Student: How does a small protein grip a site where greasy side chains and exposed strand backbone lie among charged residues that prefer water? The target is an Asp23/Gls24 family envelope stress response protein from a Tissierellia bacterium, and the design is a 93-residue minibinder.

Target: MSIIKNYKHGIHVISEEVIEEIAYKAASECYGVVDLSPKSAGSVRSLLKMDPSNRGVKIEIVDNCVNVTLFLILRYGVKVSVVARNVMDNVKYKIEDLLDIPVESVNVSIEGVSTGE

Starting binder: SPHYFVDPKGDKVYMLWLRNAETGEPLTNYPIQPRKKGNTLILTLEDPDTGETVTAEVEVDEDLQVGEEQTETVTVETDDGELTFTVTVLREN

Structure prediction before any mutation:
């Protein structure tokens, strides 16, 4: 699915893949985030689908607004709510700054904690 | 597993838990994508086996204060029958 922006000199098409990449990078750079992990990564169905692009980011575009859901693995010992808020803020900022499109929501699901061992 | 959600206006943060209403067990097998329009929280749930989605709506009390919780019971129709779950919404900010 794509977002279409109309400019004086033409039309720009912003793909879901571009939004996913920006969201992934913005989340990964936040302190306390070890990795992003798809929720269904270990299921037999996910393996049979062979979806190598599933990087723990889901994008939903409704009424030309972006909704982002991130599935995070956090560092052991961090304050979960603090890290989650920082991730949500940074992802929203980066998408809006780089793409000039409205982000309706950024959502964070905590999938696991790395022990650092 | 807690699921954090920022209000589209950017001034409120919620924590969400979804639990099977019959067993009380978390709905950890369902990826969810929440979004909010006004006071309506719209939840898109994905069937982990088929990839098909269903949508549920929960009304968040306009007067919910920081630190307060709201729990609602929701029923959606899936290909395997009805799924009834609770949504607990905690306002963190």
């Amino acid at each position: 699915m794509s977002i279409i922006k109309n400019y004086k000199h033409g039309i720009h098409v912003i793909s879901e893949e571009v939004i996913e990449e920006i969201a992934y990078k913005a989340a990964s750079e936040c302190y306390g985030v070890v990795d992003l992990s798809p929720k269904s990564a270990g299921s037999v169905r996910s393996l049979l689908k062979m979806d190598p692009s599933n990087r723990g980011v889901k994008i939903e575009i409704v009424d030309n607004c972006v909704n982002v859901t991130l599935f995070l693995i956090l560092r052991y010992g961090v304050k979960v709510s603090v890290v989650a808020r920082n991730v949500m803020d940074n992802v929203k900022y980066k998408i809006e700054d780089l793409l000039d499109i409205p982000v309706e929501s950024v959502n964070v699901s905590i999938e696991g904690v790395s022990t650092g061992e | 597993s807690p699921h954090y959600f920022v209000d589209p206006k950017g001034d409120k943060v919620y924590m969400l838990w979804l639990r099977n209403a019959e067993t009380g067990e978390p709905l950890t097998n369902y990826p969810i994508q929440p979004r909010k329009k006004g006071n309506t929280l719209i939840l898109t749930l994905e069937d982990p086996d088929t990839g098909e989605t269903v949508t549920a709506e929960v009304e968040v009390d306009e007067d919910l204060q920081v630190g307060e919780e709201q729990t609602e019971t929701v029923t959606v129709e899936t290909d395997d029958g009805e799924l009834t779950f609770t949504v607990t919404v905690l306002r963190e900010n």

Tutor: It has to replace the water it displaces with good packing and polar partners. Initially, the binder's first strand lies along target N107 to I110 and reaches a neighbouring helix, while its third and fourth strands meet the region around target K58. All structures and outcomes here are computed predictions, not measurements.

Student: Imagine the binder differing only by Y to H at position 4 and P to L at position 8. How does its affinity compare?

Tutor: Lower, by prediction. In the first strand, binder Y4 rests against target V80, S81, A84, M88 and I110, while binder loop residue P8 touches target E104. The variant has no reliable pose. Histidine may be too small and polar for that mostly greasy patch, but either mutation could be responsible.

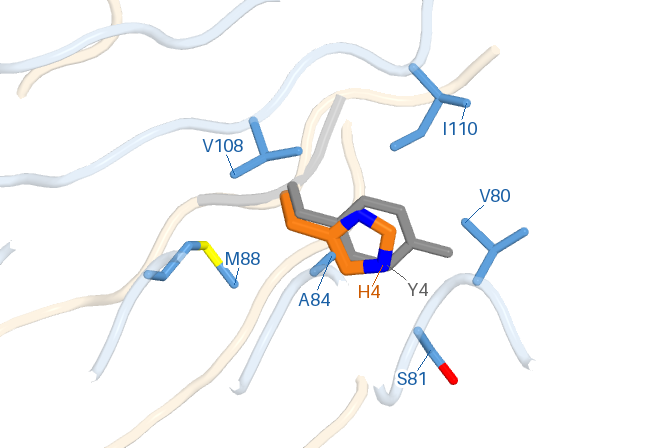
Y to H at position 4, overlaid on the earlier pose, with the old side chain gray, the new one orange and target residues, including V80, A84 and M88, blue. Only one of the repeated predictions is pictured each time, with dashes for its possible hydrogen bonds; the text counts only contacts that most of the models share.

Student: Is binding gained or reduced with Y to F at position 4 and K to E at position 37?

Tutor: Predicted binding is reduced, and the pose is uncertain. Phenylalanine keeps the ring but drops the hydroxyl. Binder K37, in the third strand, grazes target D63, so glutamate might be repelled. This step cannot separate the two effects.

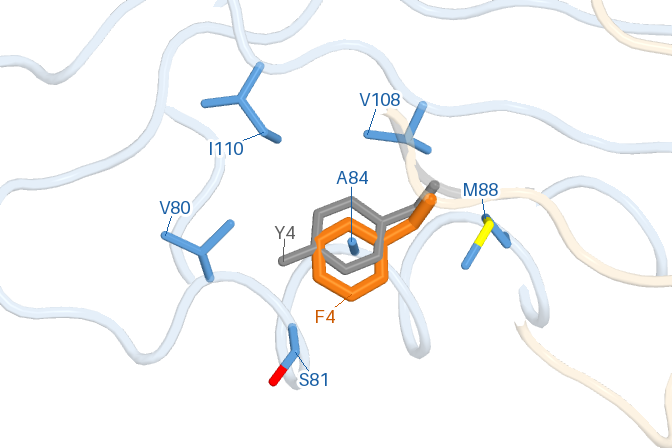
Y to F at position 4, overlaid on the earlier pose beside target V80, S81 and M88.

Student: Will the target be bound less tightly after S to D at position 1 and Q to M at position 33?

Tutor: Yes, less tightly, as modelled. Binder S1 hydrogen-bonds to the backbone of target I110, and binder Q33 lies against target K58. Both mutations remove a side-chain hydrogen-bond donor, but without a dependable pose the cause stays open.

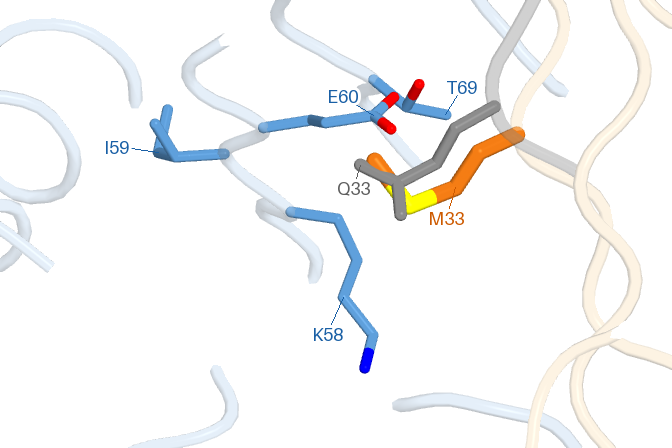
Q to M at position 33, with target K58, E60 and T69.

Student: Is the effect of P to A at position 34 positive, negative or null?

Tutor: Negative for predicted affinity. Binder P34, in the third strand, sits against target N107 and hydrogen-bonds to it through the backbone. Alanine may give up useful packing or rigidity in this design, though its placement is uncertain.

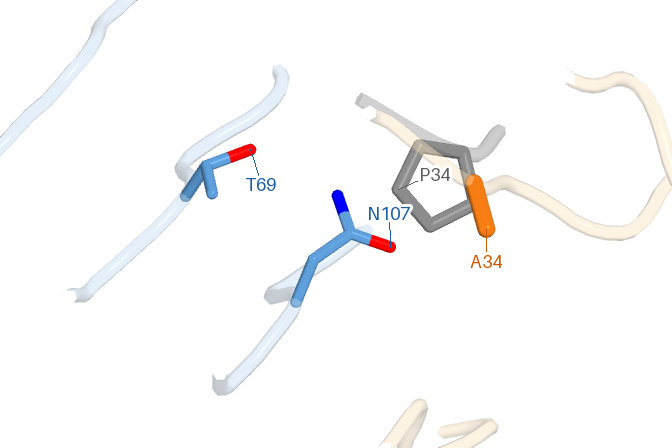
P to A at position 34, with target T69 and N107.

Student: I only have budget for improvements. Does F to A at position 5 with Y to Q at position 30 qualify?

Tutor: It doesn't; computed binding goes down, with no convincing pose. Binder F5 leans on target N107, whereas binder Y30 only brushes target K39. Losing the F5 ring is plausibly the greater cost, but that is not isolated.

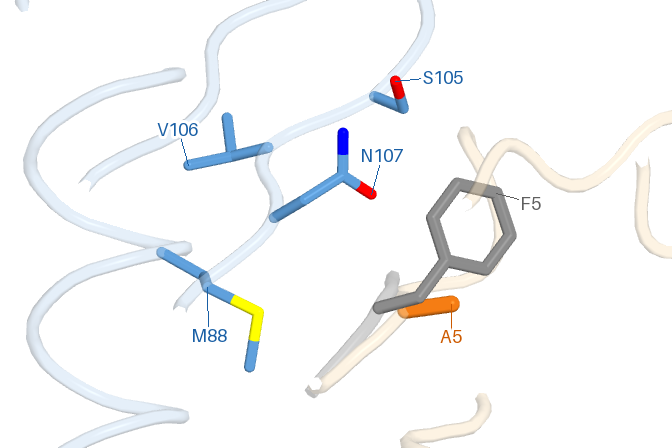
F to A at position 5, with target S105, V106 and N107.

Student: Picture K to Q at position 37 and G to L at position 51. How does affinity compare with the incumbent, our best so far?

Tutor: It is predicted to be lower. Binder K37 skims target D63, and binder G51, in the fifth strand, skims target R45 and K49. Such faint contacts don't explain the loss, and the variant's pose is unresolved.

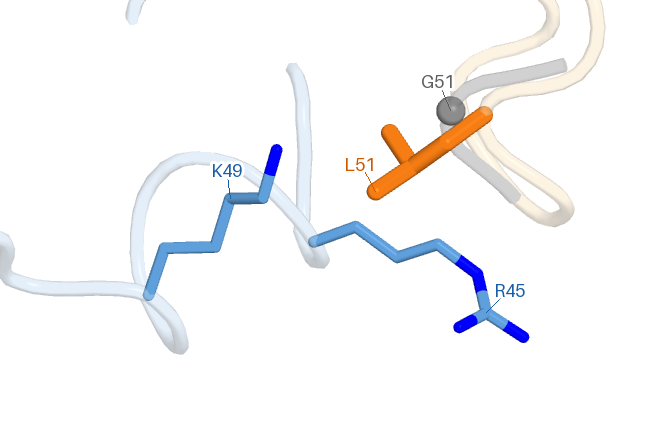
G to L at position 51, with target R45 and K49.

Student: Do Y to M at position 30 and Q to D at position 33 gain or reduce binding?

Tutor: They reduce it in the prediction, leaving no trustworthy pose. In the binder's third strand, Y30 hardly meets target K39, while Q33 lies against target K58. Aspartate could attract lysine, but may be too short to preserve that packing.

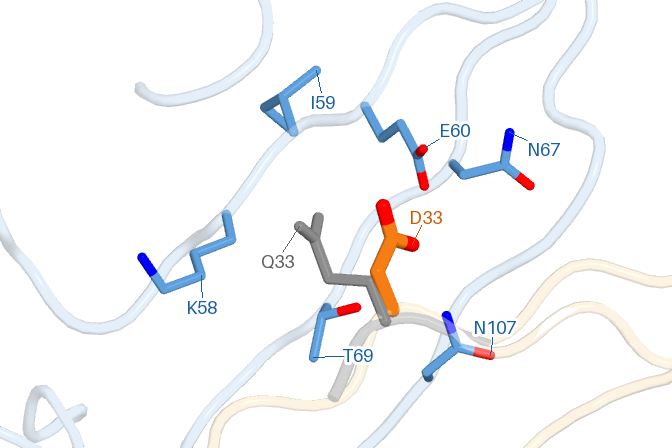
Q to D at position 33, overlaid on the earlier pose near target K58, E60 and T69.

Student: Is the target held less tightly after N to I at position 29 and E to V at position 46?

Tutor: Yes, a looser hold is expected, with no settled pose. Binder loop residue N29 has no lasting target contact, but E46, in the fourth strand, forms a salt bridge with target K58. Valine cannot pair with a charge, although either mutation might also disturb the binder itself.

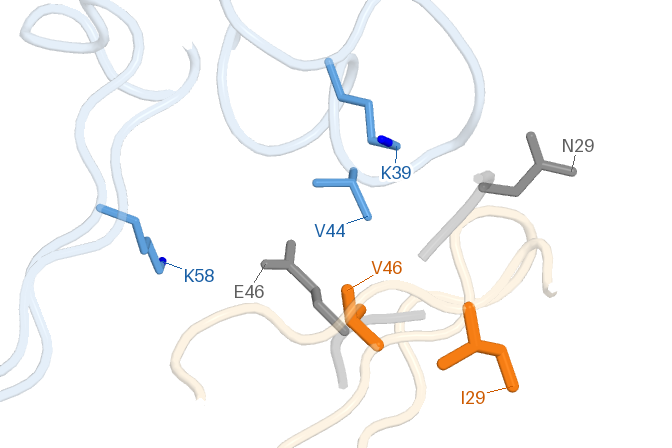
E to V at position 46 and N to I at position 29, with target K39, V44 and K58.

Student: Is Y to L at position 4, alone, positive, negative or null for affinity?

Tutor: Negative, as computed, and the variant cannot be placed reliably. Hydrophobicity alone seems insufficient: tyrosine's long, flat side chain probably spans the target patch from V80 to M88 in a way that branched leucine cannot.

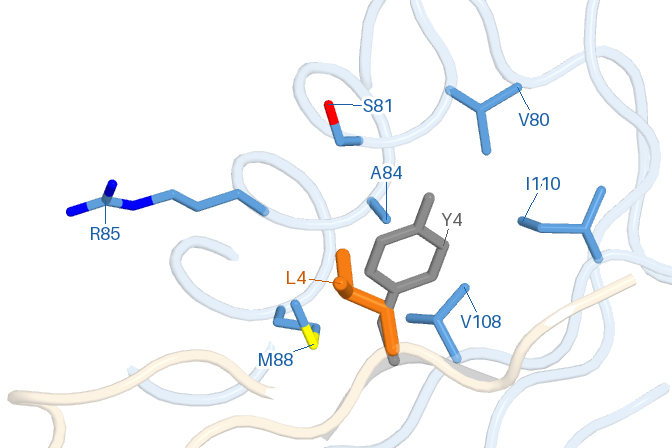
Y to L at position 4, overlaid on the earlier pose beside target V80, A84 and M88.

Student: Does E to D at position 46 with N to D at position 93 earn a place in my budget?

Tutor: It doesn't; predicted binding is flat, so the starting design stays. The shorter binder D46 loses the bridge to target K58. At the binder's tail, N93 only grazes target R85, whereas D93 hydrogen-bonds to target S81. The pose shifts: binder Y4 and V6 gain backbone bonds to target I110 and V108, but Y4 leaves target V80 and S81, and binder S1 loses its hydrogen bond. Gains and losses may cancel.

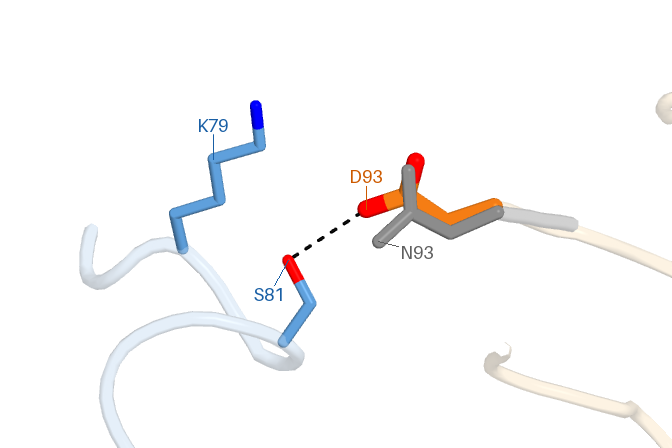
N to D at position 93, with the old binder overlaid on the new pose near target K79 and S81.

Student: Suppose only Q to E at position 33 and T to N at position 50 change. Where does affinity land?

Tutor: Below the incumbent's, by prediction, with an uncertain pose. Binder loop residue T50 scarcely reaches target R45. Binder Q33 meets target K58, but target E60 is nearby and might repel an acid. Every replacement of Q33 so far has a companion mutation, so this is tentative.

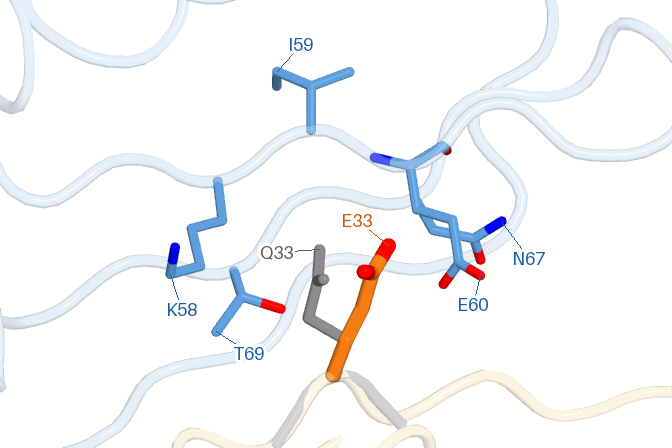
Q to E at position 33, overlaid on the earlier pose near target K58, E60 and T69.

Student: Is binding gained or reduced with P to L at position 31?

Tutor: Gained, as modelled, and this becomes the incumbent. In the binder's third strand, P31 only brushes target K39, while L31 reaches target F71, probably burying more nonpolar surface. Elsewhere, binder H3 gains a hydrogen bond to target N107, binder R35 a salt bridge to target E60, and binder P48 contact with target S40.

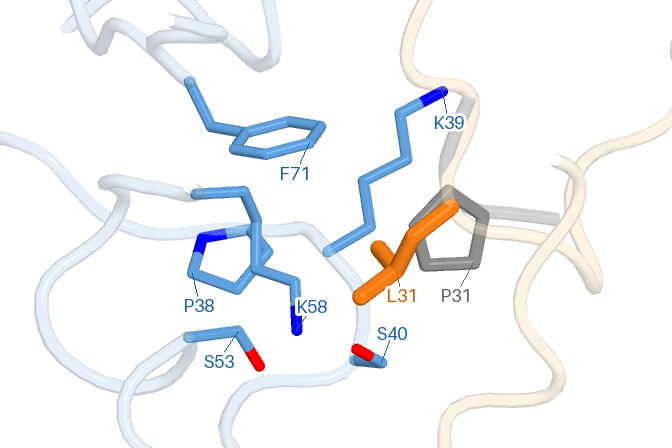
P to L at position 31, with target K39, K58 and F71.

Student: Will the grip be looser after V to W at position 6 and P to A at position 34?

Tutor: No, it is predicted to be tighter, and both mutations carry forward. Binder V6 touches target M88; W6 covers target M88, D89, K92 and V106 and pairs its backbone with V106. Binder A34 loses proline's packing but makes backbone hydrogen bonds to target S105 and N107. Since that mutation alone fares worse in step 4, the broad tryptophan ring is the likelier benefit, though the background differs and tryptophan is not tried alone.

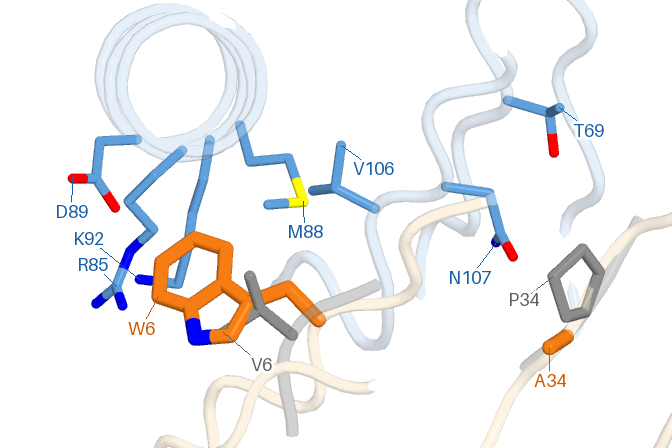
V to W at position 6 and P to A at position 34, with target M88, K92, V106 and N107.

Student: Is the effect of F to N at position 5 positive, negative or null?

Tutor: Strongly negative for computed affinity, with no credible pose. Binder F5 now rests on target S105. Asparagine offers less packing surface and is a poorer strand former, so it may unsettle the pairing on either side.

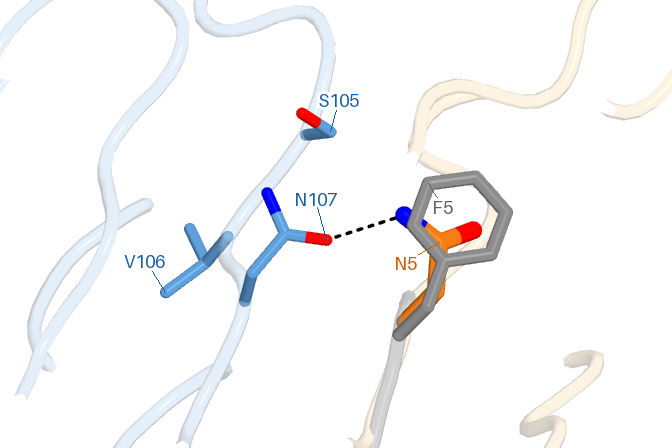
F to N at position 5, with target S105, V106 and N107.

Student: Does Y to H at position 4 with F to Y at position 5 qualify for my budget?

Tutor: It doesn't; predicted binding falls sharply. Binder H4 keeps the backbone bond to target V108 but loses tyrosine's contacts with target V80, S81, A84 and M88. Binder Y5 touches target S105 and N107, so the abandoned helix patch is the likelier problem. Binder P2, Q33 and A34 also lose contacts.

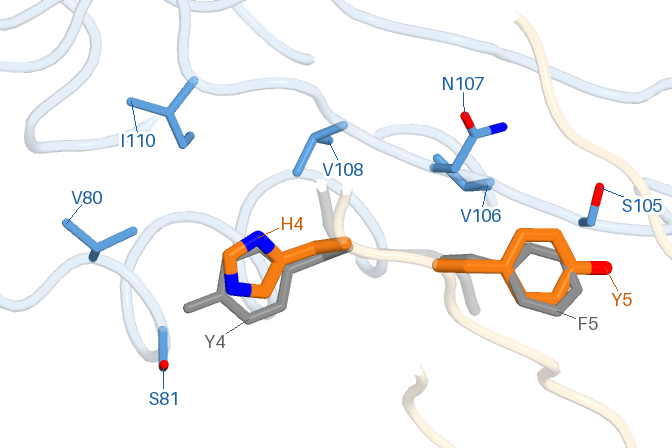
Y to H at position 4 and F to Y at position 5, with target V80, S105, N107 and V108.

Student: Imagine the incumbent with P to V at position 48 and V to I at position 60. How does affinity compare?

Tutor: It is expected to be higher, and both mutations are kept. Binder loop residue P48 now only skims target S40 and S43. V48 nestles against target K39 and S40 and makes a backbone hydrogen bond to target S43, perhaps helped by release from proline's ring. Binder L31 also gains contact with target K58. Neither residue at binder position 60 steadily touches the target, though an indirect contribution is possible.

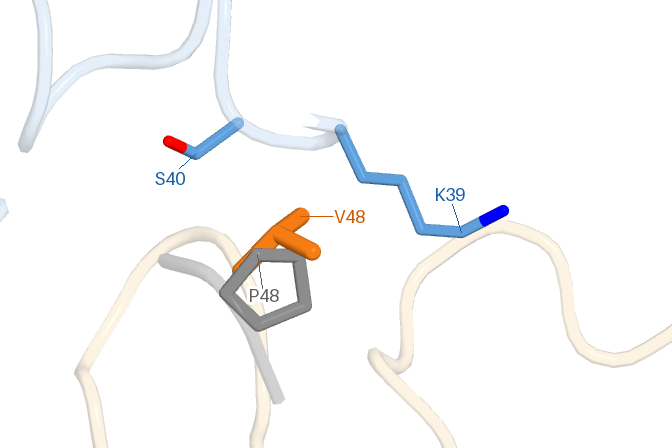
P to V at position 48, with target K39 and S40.

Student: In this background, is binding gained or reduced with F to N at position 5?

Tutor: Greatly reduced, according to the prediction, and again no pose is reliable. The altered loop apparently cannot compensate for removing the ring that lies on target S105.

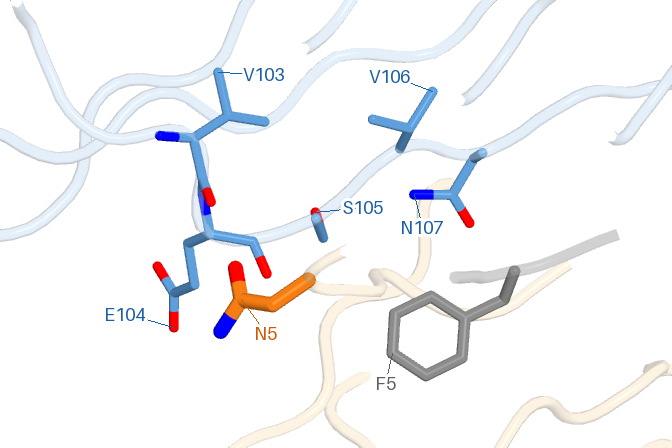
F to N at position 5, overlaid on the earlier pose near target E104, S105 and N107.

Student: Will the target be bound less tightly after S to G at position 1?

Tutor: No, about equally tightly, as modelled, so the incumbent keeps serine. Binder S1 hydrogen-bonds to the backbone of target I110, and G1 does so through its own backbone, suggesting that the side chain is dispensable.

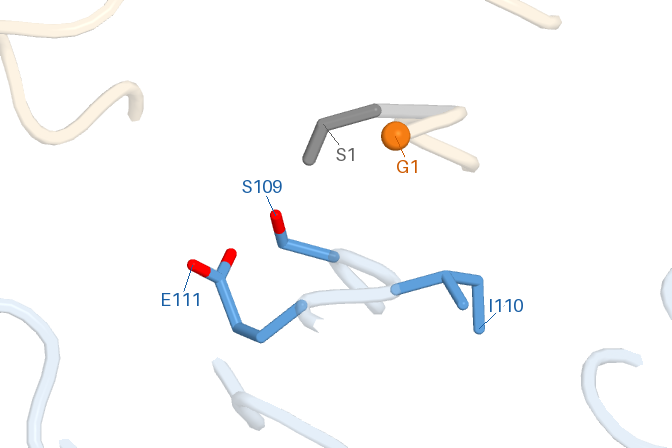
S to G at position 1, with target S109, I110 and E111.

Student: Which design is best overall?

Tutor: The one from step 16, carrying L31, W6, A34, V48 and I60. It has a confidently modelled interface and is predicted to bind far better than the start.

Final binder: SPHYFWDPKGDKVYMLWLRNAETGEPLTNYLIQARKKGNTLILTLEDVDTGETVTAEVEIDEDLQVGEEQTETVTVETDDGELTFTVTVLREN

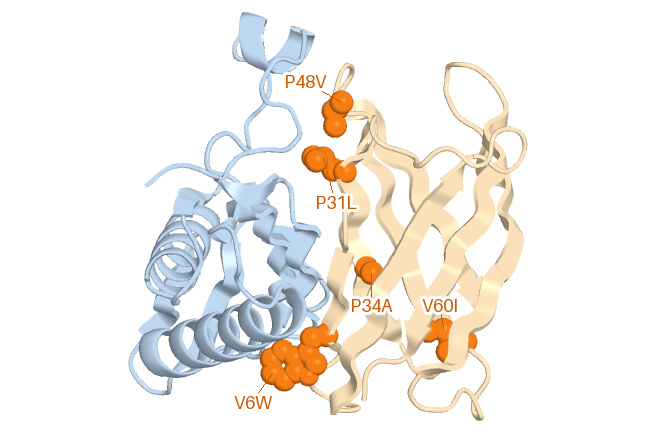
The final complex, with the target pale blue, the binder pale orange and side chains that differ from the start as orange spheres.

Student: What does this target want from a binder?

Tutor: The predictions favor an aromatic first strand that pairs with the backbone of target V106 and V108. Binder Y4 and W6 cover the target helix around M88, with binder F5 on target S105. They also favor aliphatic side chains farther along: leucine at binder position 31 against target F71 and, less certainly, valine at 48 against target K39 and S40.

Polar contacts complete the final model, though their individual worth is not isolated. Binder Q33 hydrogen-bonds to target T69, and the backbone of binder A34 to target S105 and N107. Binder R35 and K37 pair with target E104, binder E46 with target R45 and K58, and binder D11 with target R85.

The predictions argue against smaller side chains at binder position 4 and against losing the ring at 5. They also caution against assuming that an acid at 33 will help just because a target lysine is close.